The target was the ANTAR domain-containing protein from Streptomyces.

Target sequence: MASPTAEELLASVSGLTPERAQQVADDIDECRRLLATGADMDAVQQHLKDQGVGMIQAILITTRLLGDHPSRLRAAREAVEGSPARNATPPE

Starting binder sequence: SIKKKILKILERLAELAGSAVGKRGYEIVKKKLESIMDEKFLKEIESRAEKTLKKAEKGELSQEELREKVLEIMFLIESH

All structures and outcomes here were predicted by computation and judged at the binding interface, and none was measured.

## Round 1: Val21Ile and Glu64Asp

The binder's Val21, in a loop, rested against target Ile56 and Ile59, while its Glu64, in helix 4, only grazed target Pro70 and Arg72. In this binder, Val21Ile with Glu64Asp reduced predicted binding, so the starting design remained the current lead.

Ile21 left both target isoleucines and merely brushed target Leu73 and Arg77, and Asp64 stayed peripheral. The lost hydrophobic contact may have outweighed new packing by binder Arg67 and Met74, although the swaps were not tested separately.

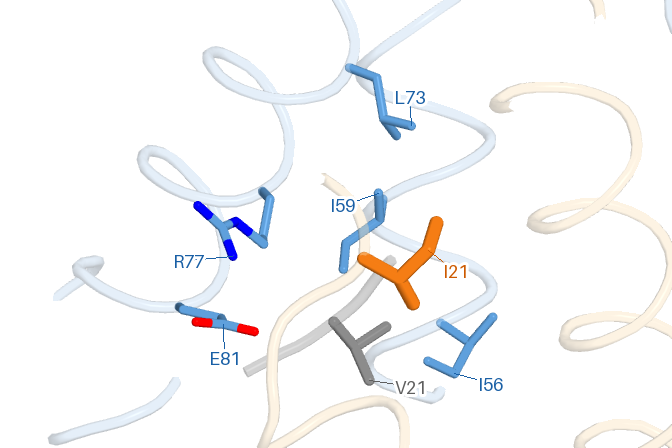
Val21Ile beside target Ile56, Ile59, Leu73, Arg77 and Glu81, with the old side chain gray, the new one orange and target residues blue. Dashes in these pictures mark polar contacts in a single prediction; the description keeps to bonds found in a majority of the models.

## Round 2: Arg24Ile, Ile28Lys and Arg48Leu

In binder helix 2, Arg24 and Ile28 lay against target Met55, and Arg24 also hydrogen-bonded to target Arg86 and Asn87. Arg48, in helix 3, hydrogen-bonded to target Ser14. The binder with Arg24Ile, Ile28Lys and Arg48Leu was a weaker predicted hit than the current lead.

Of the new residues, only Ile24 reached the target, faintly, at Met55. Aliphatic side chains cannot reproduce arginine's hydrogen bonds, and lysine suits a methionine surface less than isoleucine does, so several losses may have added up.

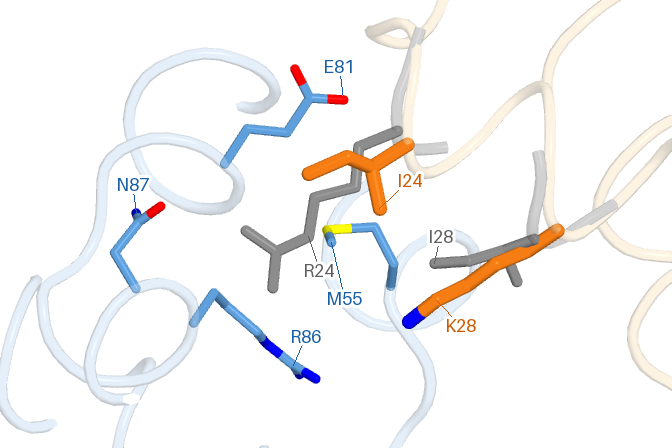
Arg24Ile and Ile28Lys with target Met55, Glu81, Arg86 and Asn87.

## Round 3: Arg48Lys, Glu72Ala and Leu76Ile

Binder Arg48 bonded to target Ser14, while in helix 4 Glu72 leaned on target Val13 and Leu76 skimmed target Ser14 to Leu16. The Arg48Lys, Glu72Ala and Leu76Ile variant was expected to bind on par with the current lead, and was not kept.

Ala72 still met target Val13, but Lys48 and Ile76 made only glancing contact. The arginine's bonds to target Ser14 therefore seemed dispensable, unless a new salt bridge from binder Glu68 to target Arg64 compensated.

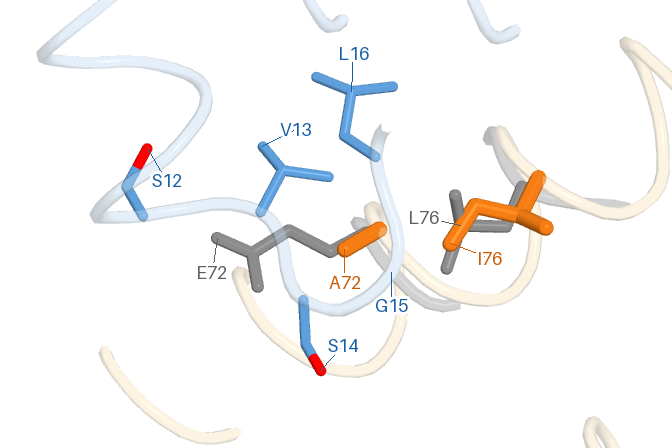
Leu76Ile and Glu72Ala along target residues Ser12 to Leu16.

## Round 4: Ala20Ser and Ser79Leu

The binder's loop residue Ala20 lightly touched target Leu73 and Arg77, and its Ser79, in helix 4, made a backbone hydrogen bond to target Arg20. Relative to the current lead, Ala20Ser with Ser79Leu was predicted to bind far worse.

No reliable bound arrangement emerged, so there were no new contacts to interpret. Leucine may have been too bulky for position 79, but Ser20 could also have contributed.

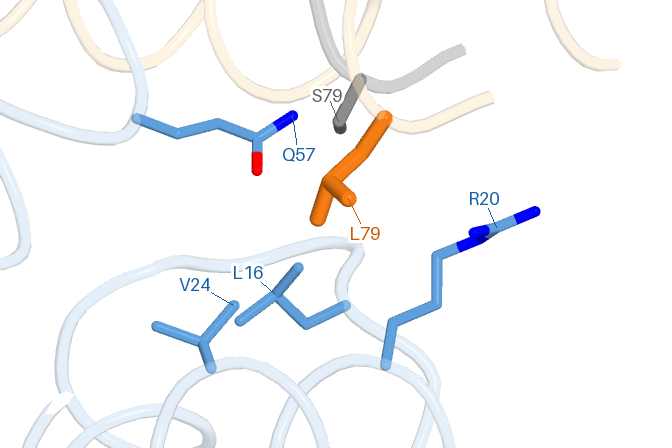
Ser79Leu with target Leu16, Arg20, Val24 and Gln57.

## Round 5: Ser19Pro and Glu72His

Ser19, in the binder's loop, hydrogen-bonded through its backbone to target Arg77, and binder Glu72 sat against target Val13. After Ser19Pro and Glu72His, the predicted affinity was higher, and this design became the current lead.

Both new residues kept those interactions, so the contacts did not explain the gain. Proline might have stiffened the loop, or histidine might have suited the nonpolar valine better than charged glutamate did.

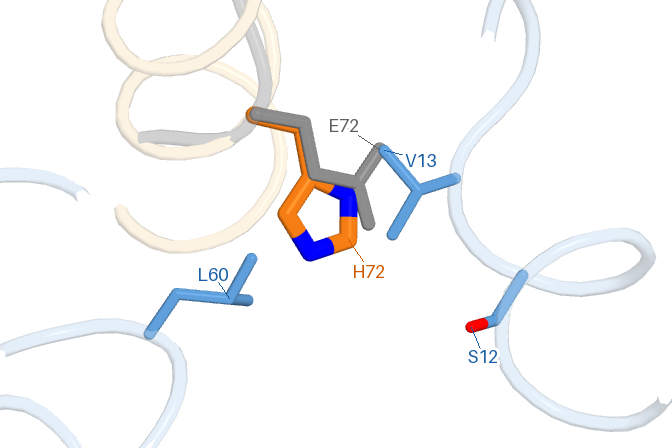
Glu72His with target Ser12, Val13 and Leu60.

## Round 6: Glu64Phe and Glu78Gly

In binder helix 4, Glu64 scarcely reached target Pro70 and Leu73, whereas Glu78 nestled against target Gly54 and Ile56 and hydrogen-bonded to the target backbone at Met55, Ile56 and Gln57. In this binder, Glu64Phe with Glu78Gly sharply reduced modelled binding.

Phe64 gained packing against target Arg72 and Leu73, but Gly78 held no lasting contact. Backbone NH groups at the start of a helix, here the target's, are natural partners for a carboxylate. Losing that cap was the likeliest cost.

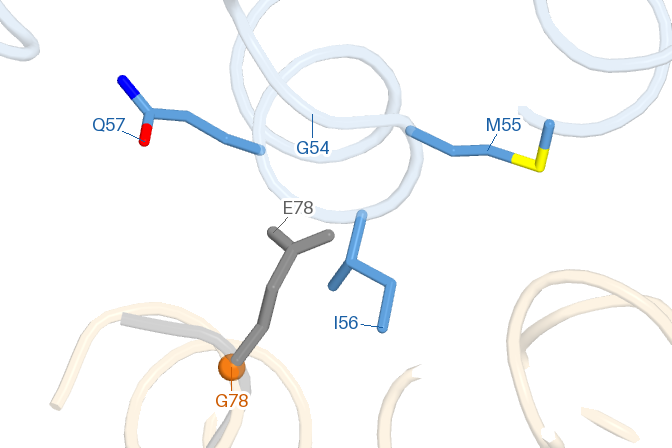
Glu78Gly with target Gly54, Met55, Ile56 and Gln57.

## Round 7: Arg67Lys and Glu78Arg

Binder Arg67, in helix 4, just brushed target Leu73, while Glu78 capped the target helix beginning at Met55. The binder with Arg67Lys and Glu78Arg was a far weaker predicted hit than the current lead.

It could not be placed on the target with confidence. Suspicion fell mainly on Arg78, since a positive hydrogen-bond donor cannot replace an acceptor facing backbone NH groups.

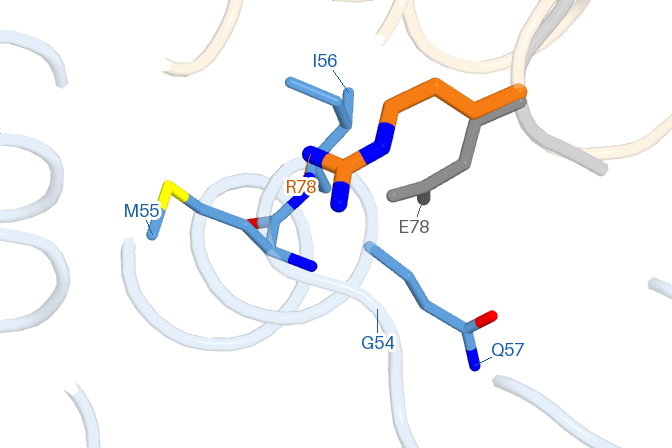
Glu78Arg, laid onto the earlier design's pose, with target Gly54, Met55, Ile56 and Gln57.

## Round 8: Leu13Ser, Ala20Val and Leu71Phe

Leu13, in binder helix 1, had no stable target contact, and Ala20 grazed target Arg77. Leu71, in helix 4, lay on target Ile59, Leu60 and Leu73. The Leu13Ser, Ala20Val and Leu71Phe variant was expected to bind more strongly than the current lead, and replaced it.

Phe71 kept leucine's partners and added target Ile56, while Ser13 and Val20 gained nothing directly. Elsewhere, binder Arg24 bonded to the backbone of target Glu81, though binder Val21 loosened and Glu68 lost its salt bridge. The larger ring plausibly covered the hydrophobic patch better, but no variant isolated it.

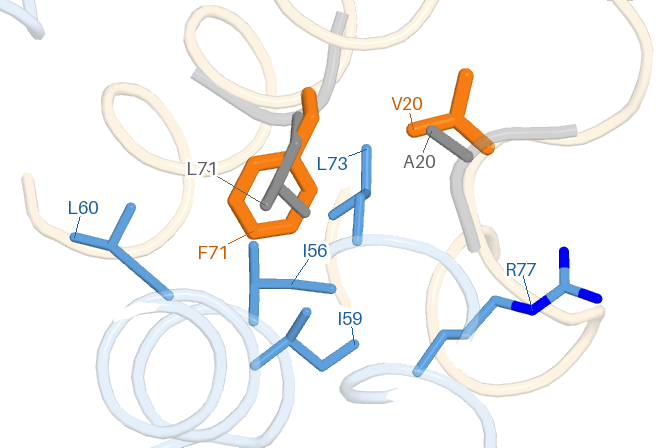
Leu71Phe and Ala20Val with target Ile56, Ile59, Leu60, Leu73 and Arg77.

## Round 9: Val20Ile, Val21Tyr and His72Met

The binder's Val20 and Val21 both skimmed target Arg77, with Val21 also near target Ile56, Ile59 and Glu81. Its His72 rested on target Val13. Relative to the current lead, Val20Ile, Val21Tyr and His72Met together were predicted to bind much worse.

The complex was too uncertain to reveal contacts. One possibility was that tyrosine crowded the loop, where even Ile21 had been part of an unfavorable pair.

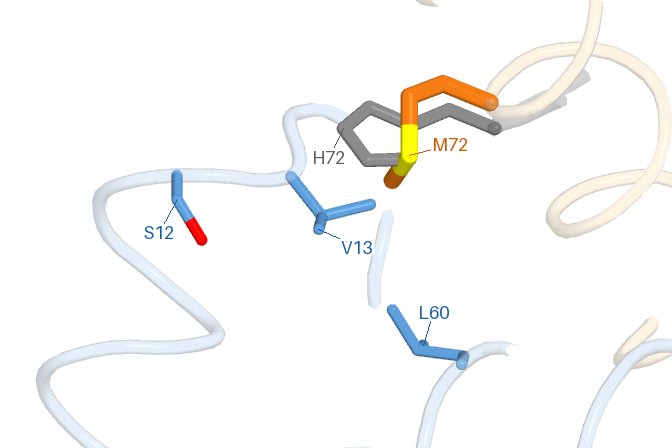
His72Met with target Ser12, Val13 and Leu60.

## Round 10: Pro19Gln and Met74Tyr

Binder Pro19 made a backbone hydrogen bond to target Arg77, and Met74, in helix 4, hardly touched target Ile56. After Pro19Gln and Met74Tyr, the computed affinity was about the same, and the current lead stood.

Gln19 kept the bond and added packing against the same arginine, while Tyr74 remained marginal. Binder Arg24 lost contacts with target Met55, Glu81 and Asn87, so gains and losses may have cancelled.

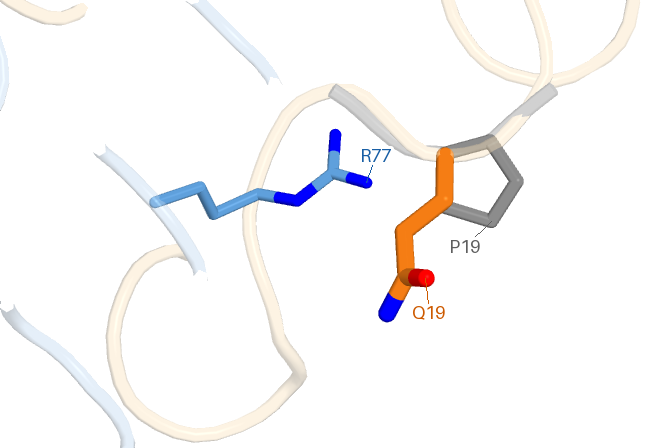
Pro19Gln with target Arg77.

## Round 11: Val20Tyr and Gly25Val

Binder Val20 was in slight contact with target Arg77, as Gly25, in helix 2, was with target Met55 and Ile56. In this binder, Val20Tyr with Gly25Val greatly reduced predicted binding.

Tyr20 engaged target Leu73 and Arg77, and Val25 pressed on target Ile56. However, binder Gly22 lost its backbone bond to target Glu81, and binder Val29 left target Ile56. The added bulk may have wedged neighboring residues away from their partners.

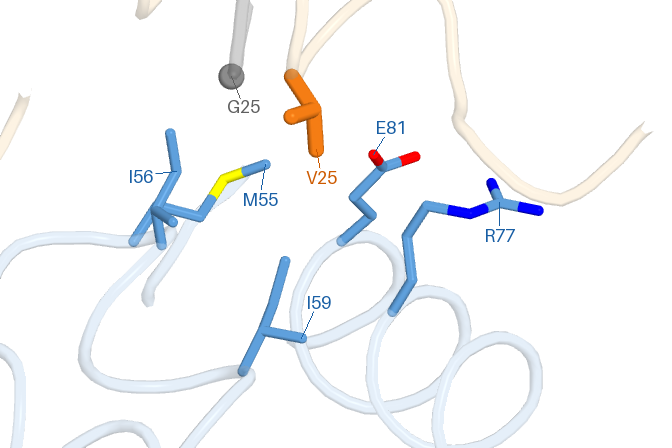
Gly25Val with target Met55, Ile56, Ile59, Arg77 and Glu81.

## Round 12: Glu44Lys and Arg48Ile

In binder helix 3, Glu44 had no persistent target contact, while Arg48 lay against target Ser14 and bonded to its backbone. The binder with Glu44Lys and Arg48Ile was a stronger predicted hit and became the current lead.

Lys44 hydrogen-bonded to the backbone of target Gly15, while Ile48 only grazed that loop. Binder His72 gained a bond to the backbone of target Ser12, and binder Leu76 settled against target Gly15. Lysine can donate to an exposed carbonyl, and a closer fit along this stretch probably outweighed the lost arginine contact.

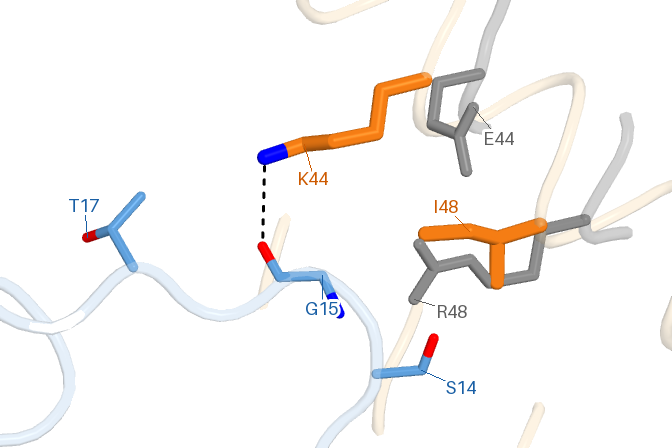
Arg48Ile and Glu44Lys with target Ser14, Gly15 and Thr17.

## Round 13: Pro19Asp, Lys44Tyr and Glu64Val

On the binder, Pro19 now only brushed target Arg77, Lys44 bonded to target Gly15, and Glu64 skirted target Pro70. The Pro19Asp, Lys44Tyr and Glu64Val variant was expected to bind more weakly than the current lead.

Asp19 formed a salt bridge with target Arg77, Tyr44 kept the bond to target Gly15, and Val64 lost touch. Binder Gly22 and Arg24 both lost their bonds to target Glu81, suggesting that a shifted loop cost more than the salt bridge returned.

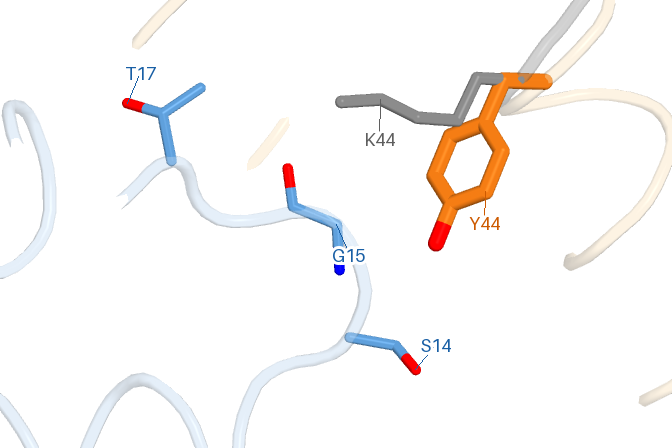
Lys44Tyr with target Ser14, Gly15 and Thr17.

## Round 14: Arg24Lys, Phe75Tyr and Glu78Asp

Binder Arg24 hydrogen-bonded to target Glu81, Arg86 and Asn87. In helix 4, Phe75 sat among target Leu16, Val24, Gln57 and Leu60, and Glu78 supplied the helix cap. Relative to the current lead, Arg24Lys, Phe75Tyr and Glu78Asp were together predicted to bind worse.

Of arginine's bonds, Lys24 kept only the one to target Arg86. Tyr75 traded target Val24 for Ile56, and Asp78 lost the capping bonds, presumably being too short. These conservative swaps suggested that reach and geometry mattered even when charge was preserved.

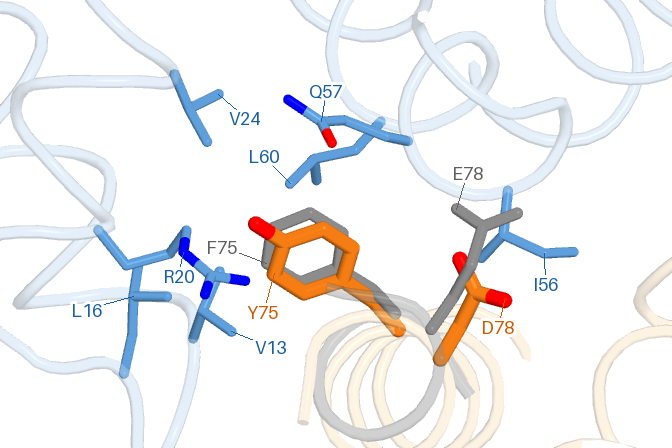
Phe75Tyr and Glu78Asp with target Val13, Leu16, Arg20, Val24, Ile56, Gln57 and Leu60.

## Round 15: Pro19Val, Gly22Asn and Phe75Arg

In the binder's loop, Pro19 grazed target Arg77 and the Gly22 backbone bonded to target Glu81. Binder Phe75 occupied the patch around target Leu16 and Leu60. After Pro19Val, Gly22Asn and Phe75Arg, the modelled affinity was far lower.

No trustworthy complex was obtained. Burying arginine's charge among nonpolar residues was a plausible cause, as was losing a glycine that may have allowed the loop its shape.

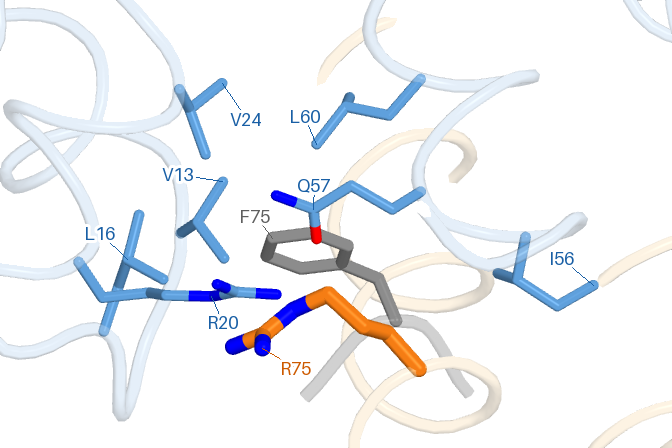
Phe75Arg with target Val13, Leu16, Arg20, Val24, Ile56, Gln57 and Leu60.

## Round 16: Gly25Leu and Glu78Met

Binder Gly25 lay just within reach of target Met55 and Ile56, whose backbone was held by binder Glu78. In this binder, Gly25Leu with Glu78Met severely reduced predicted binding.

Leu25 contacted target Met55, Ile56 and Glu81, and Met78 touched target Ile56 without the capping bonds. Binder Arg24 also lost much of its hold. Extra hydrophobic contact apparently could not replace these polar interactions, and bulk at position 25 may again have displaced a neighbor.

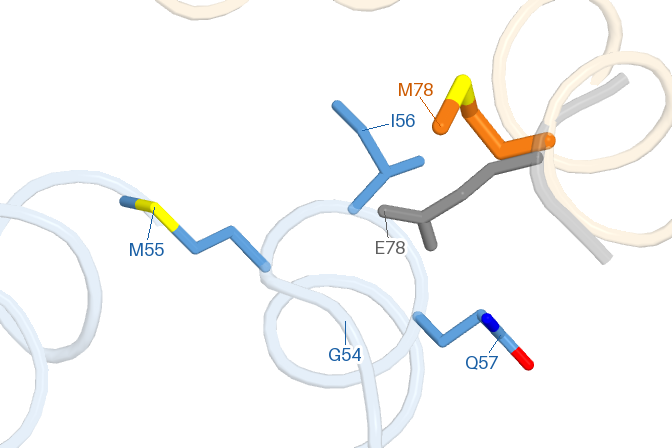
Glu78Met with target Gly54, Met55, Ile56 and Gln57.

## Round 17: Glu64Leu and Leu76Gln

Binder Glu64 barely reached target Pro70, while binder Leu76 lay against target Gly15 and Leu16. The binder with Glu64Leu and Leu76Gln was a weaker predicted hit than the current lead.

Leu64 settled onto target Pro70, and Gln76 bonded to the backbone of target Ser14 but left target Leu16. An amide must shed water to enter an interface, so its new bond may not have repaid the lost nonpolar contact.

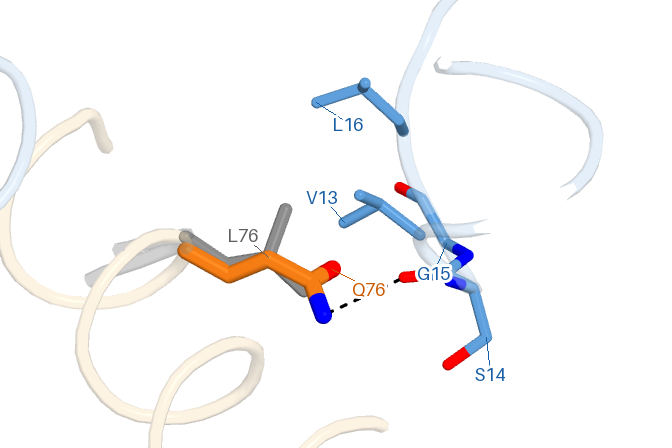
Leu76Gln with target Val13, Ser14, Gly15 and Leu16.

## Round 18: His72Glu and Ser79Lys

Binder His72 bonded to the backbone of target Ser12 and rested on target Val13, while binder Ser79 fitted against target Arg20 and Gln57. The His72Glu and Ser79Lys variant was expected to bind far more weakly than the current lead.

Glu72 lost the bond to target Ser12. Lys79 gained one to target Gln23 but lost the backbone bond to target Arg20, and binder Lys44 released target Gly15. Glutamate's inability to donate to a carbonyl and lysine's charge beside an arginine could both have contributed.

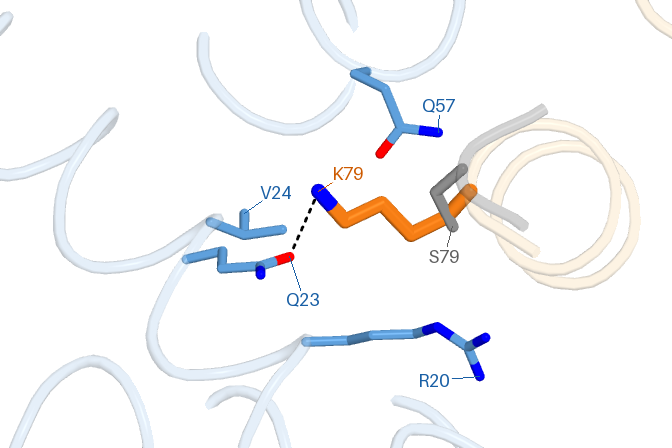
Ser79Lys with target Arg20, Gln23, Val24 and Gln57.

## The design and its interface

The best design came from round 12 and was predicted to bind far better than the start. It carried Leu13Ser, Ser19Pro, Ala20Val, Glu44Lys, Arg48Ile, Leu71Phe and Glu72His.

Final binder sequence: SIKKKILKILERSAELAGPVVGKRGYEIVKKKLESIMDEKFLKKIESIAEKTLKKAEKGELSQEELREKVFHIMFLIESH

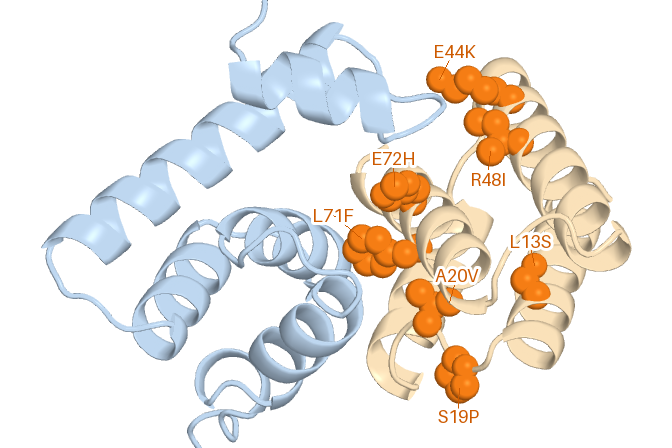
The final complex, with the target pale blue, the binder pale orange and side chains that differ from the start as orange spheres.

Because swaps always came in groups, the preferences at single positions remained inferences. The predictions favored a hydrophobic center on binder helix 4, with Phe71 on target Ile56, Ile59, Leu60 and Leu73, Phe75 on target Leu16, Val24 and Leu60, and Leu76 on target Gly15 and Leu16. Binder Val21, Ile28 and Val29 extended this nonpolar cover around target Met55 and Ile56.

Around that center, they favored hydrogen bonds to the target's backbone. The clearest case was binder Glu78, capping target Met55 to Gln57, since every variant replacing it had weaker predicted binding. Donors were favored at binder Arg24, Lys44 and His72, facing target Glu81 and Arg86, Gly15, and Ser12 respectively.

The predictions also favored keeping binder Gly22, Gly25 and Ser79 small. They went against variants with more bulk at binder position 21, a charge at 75 or a polar side chain at 76, and generally against new contacts bought at the expense of established backbone hydrogen bonds.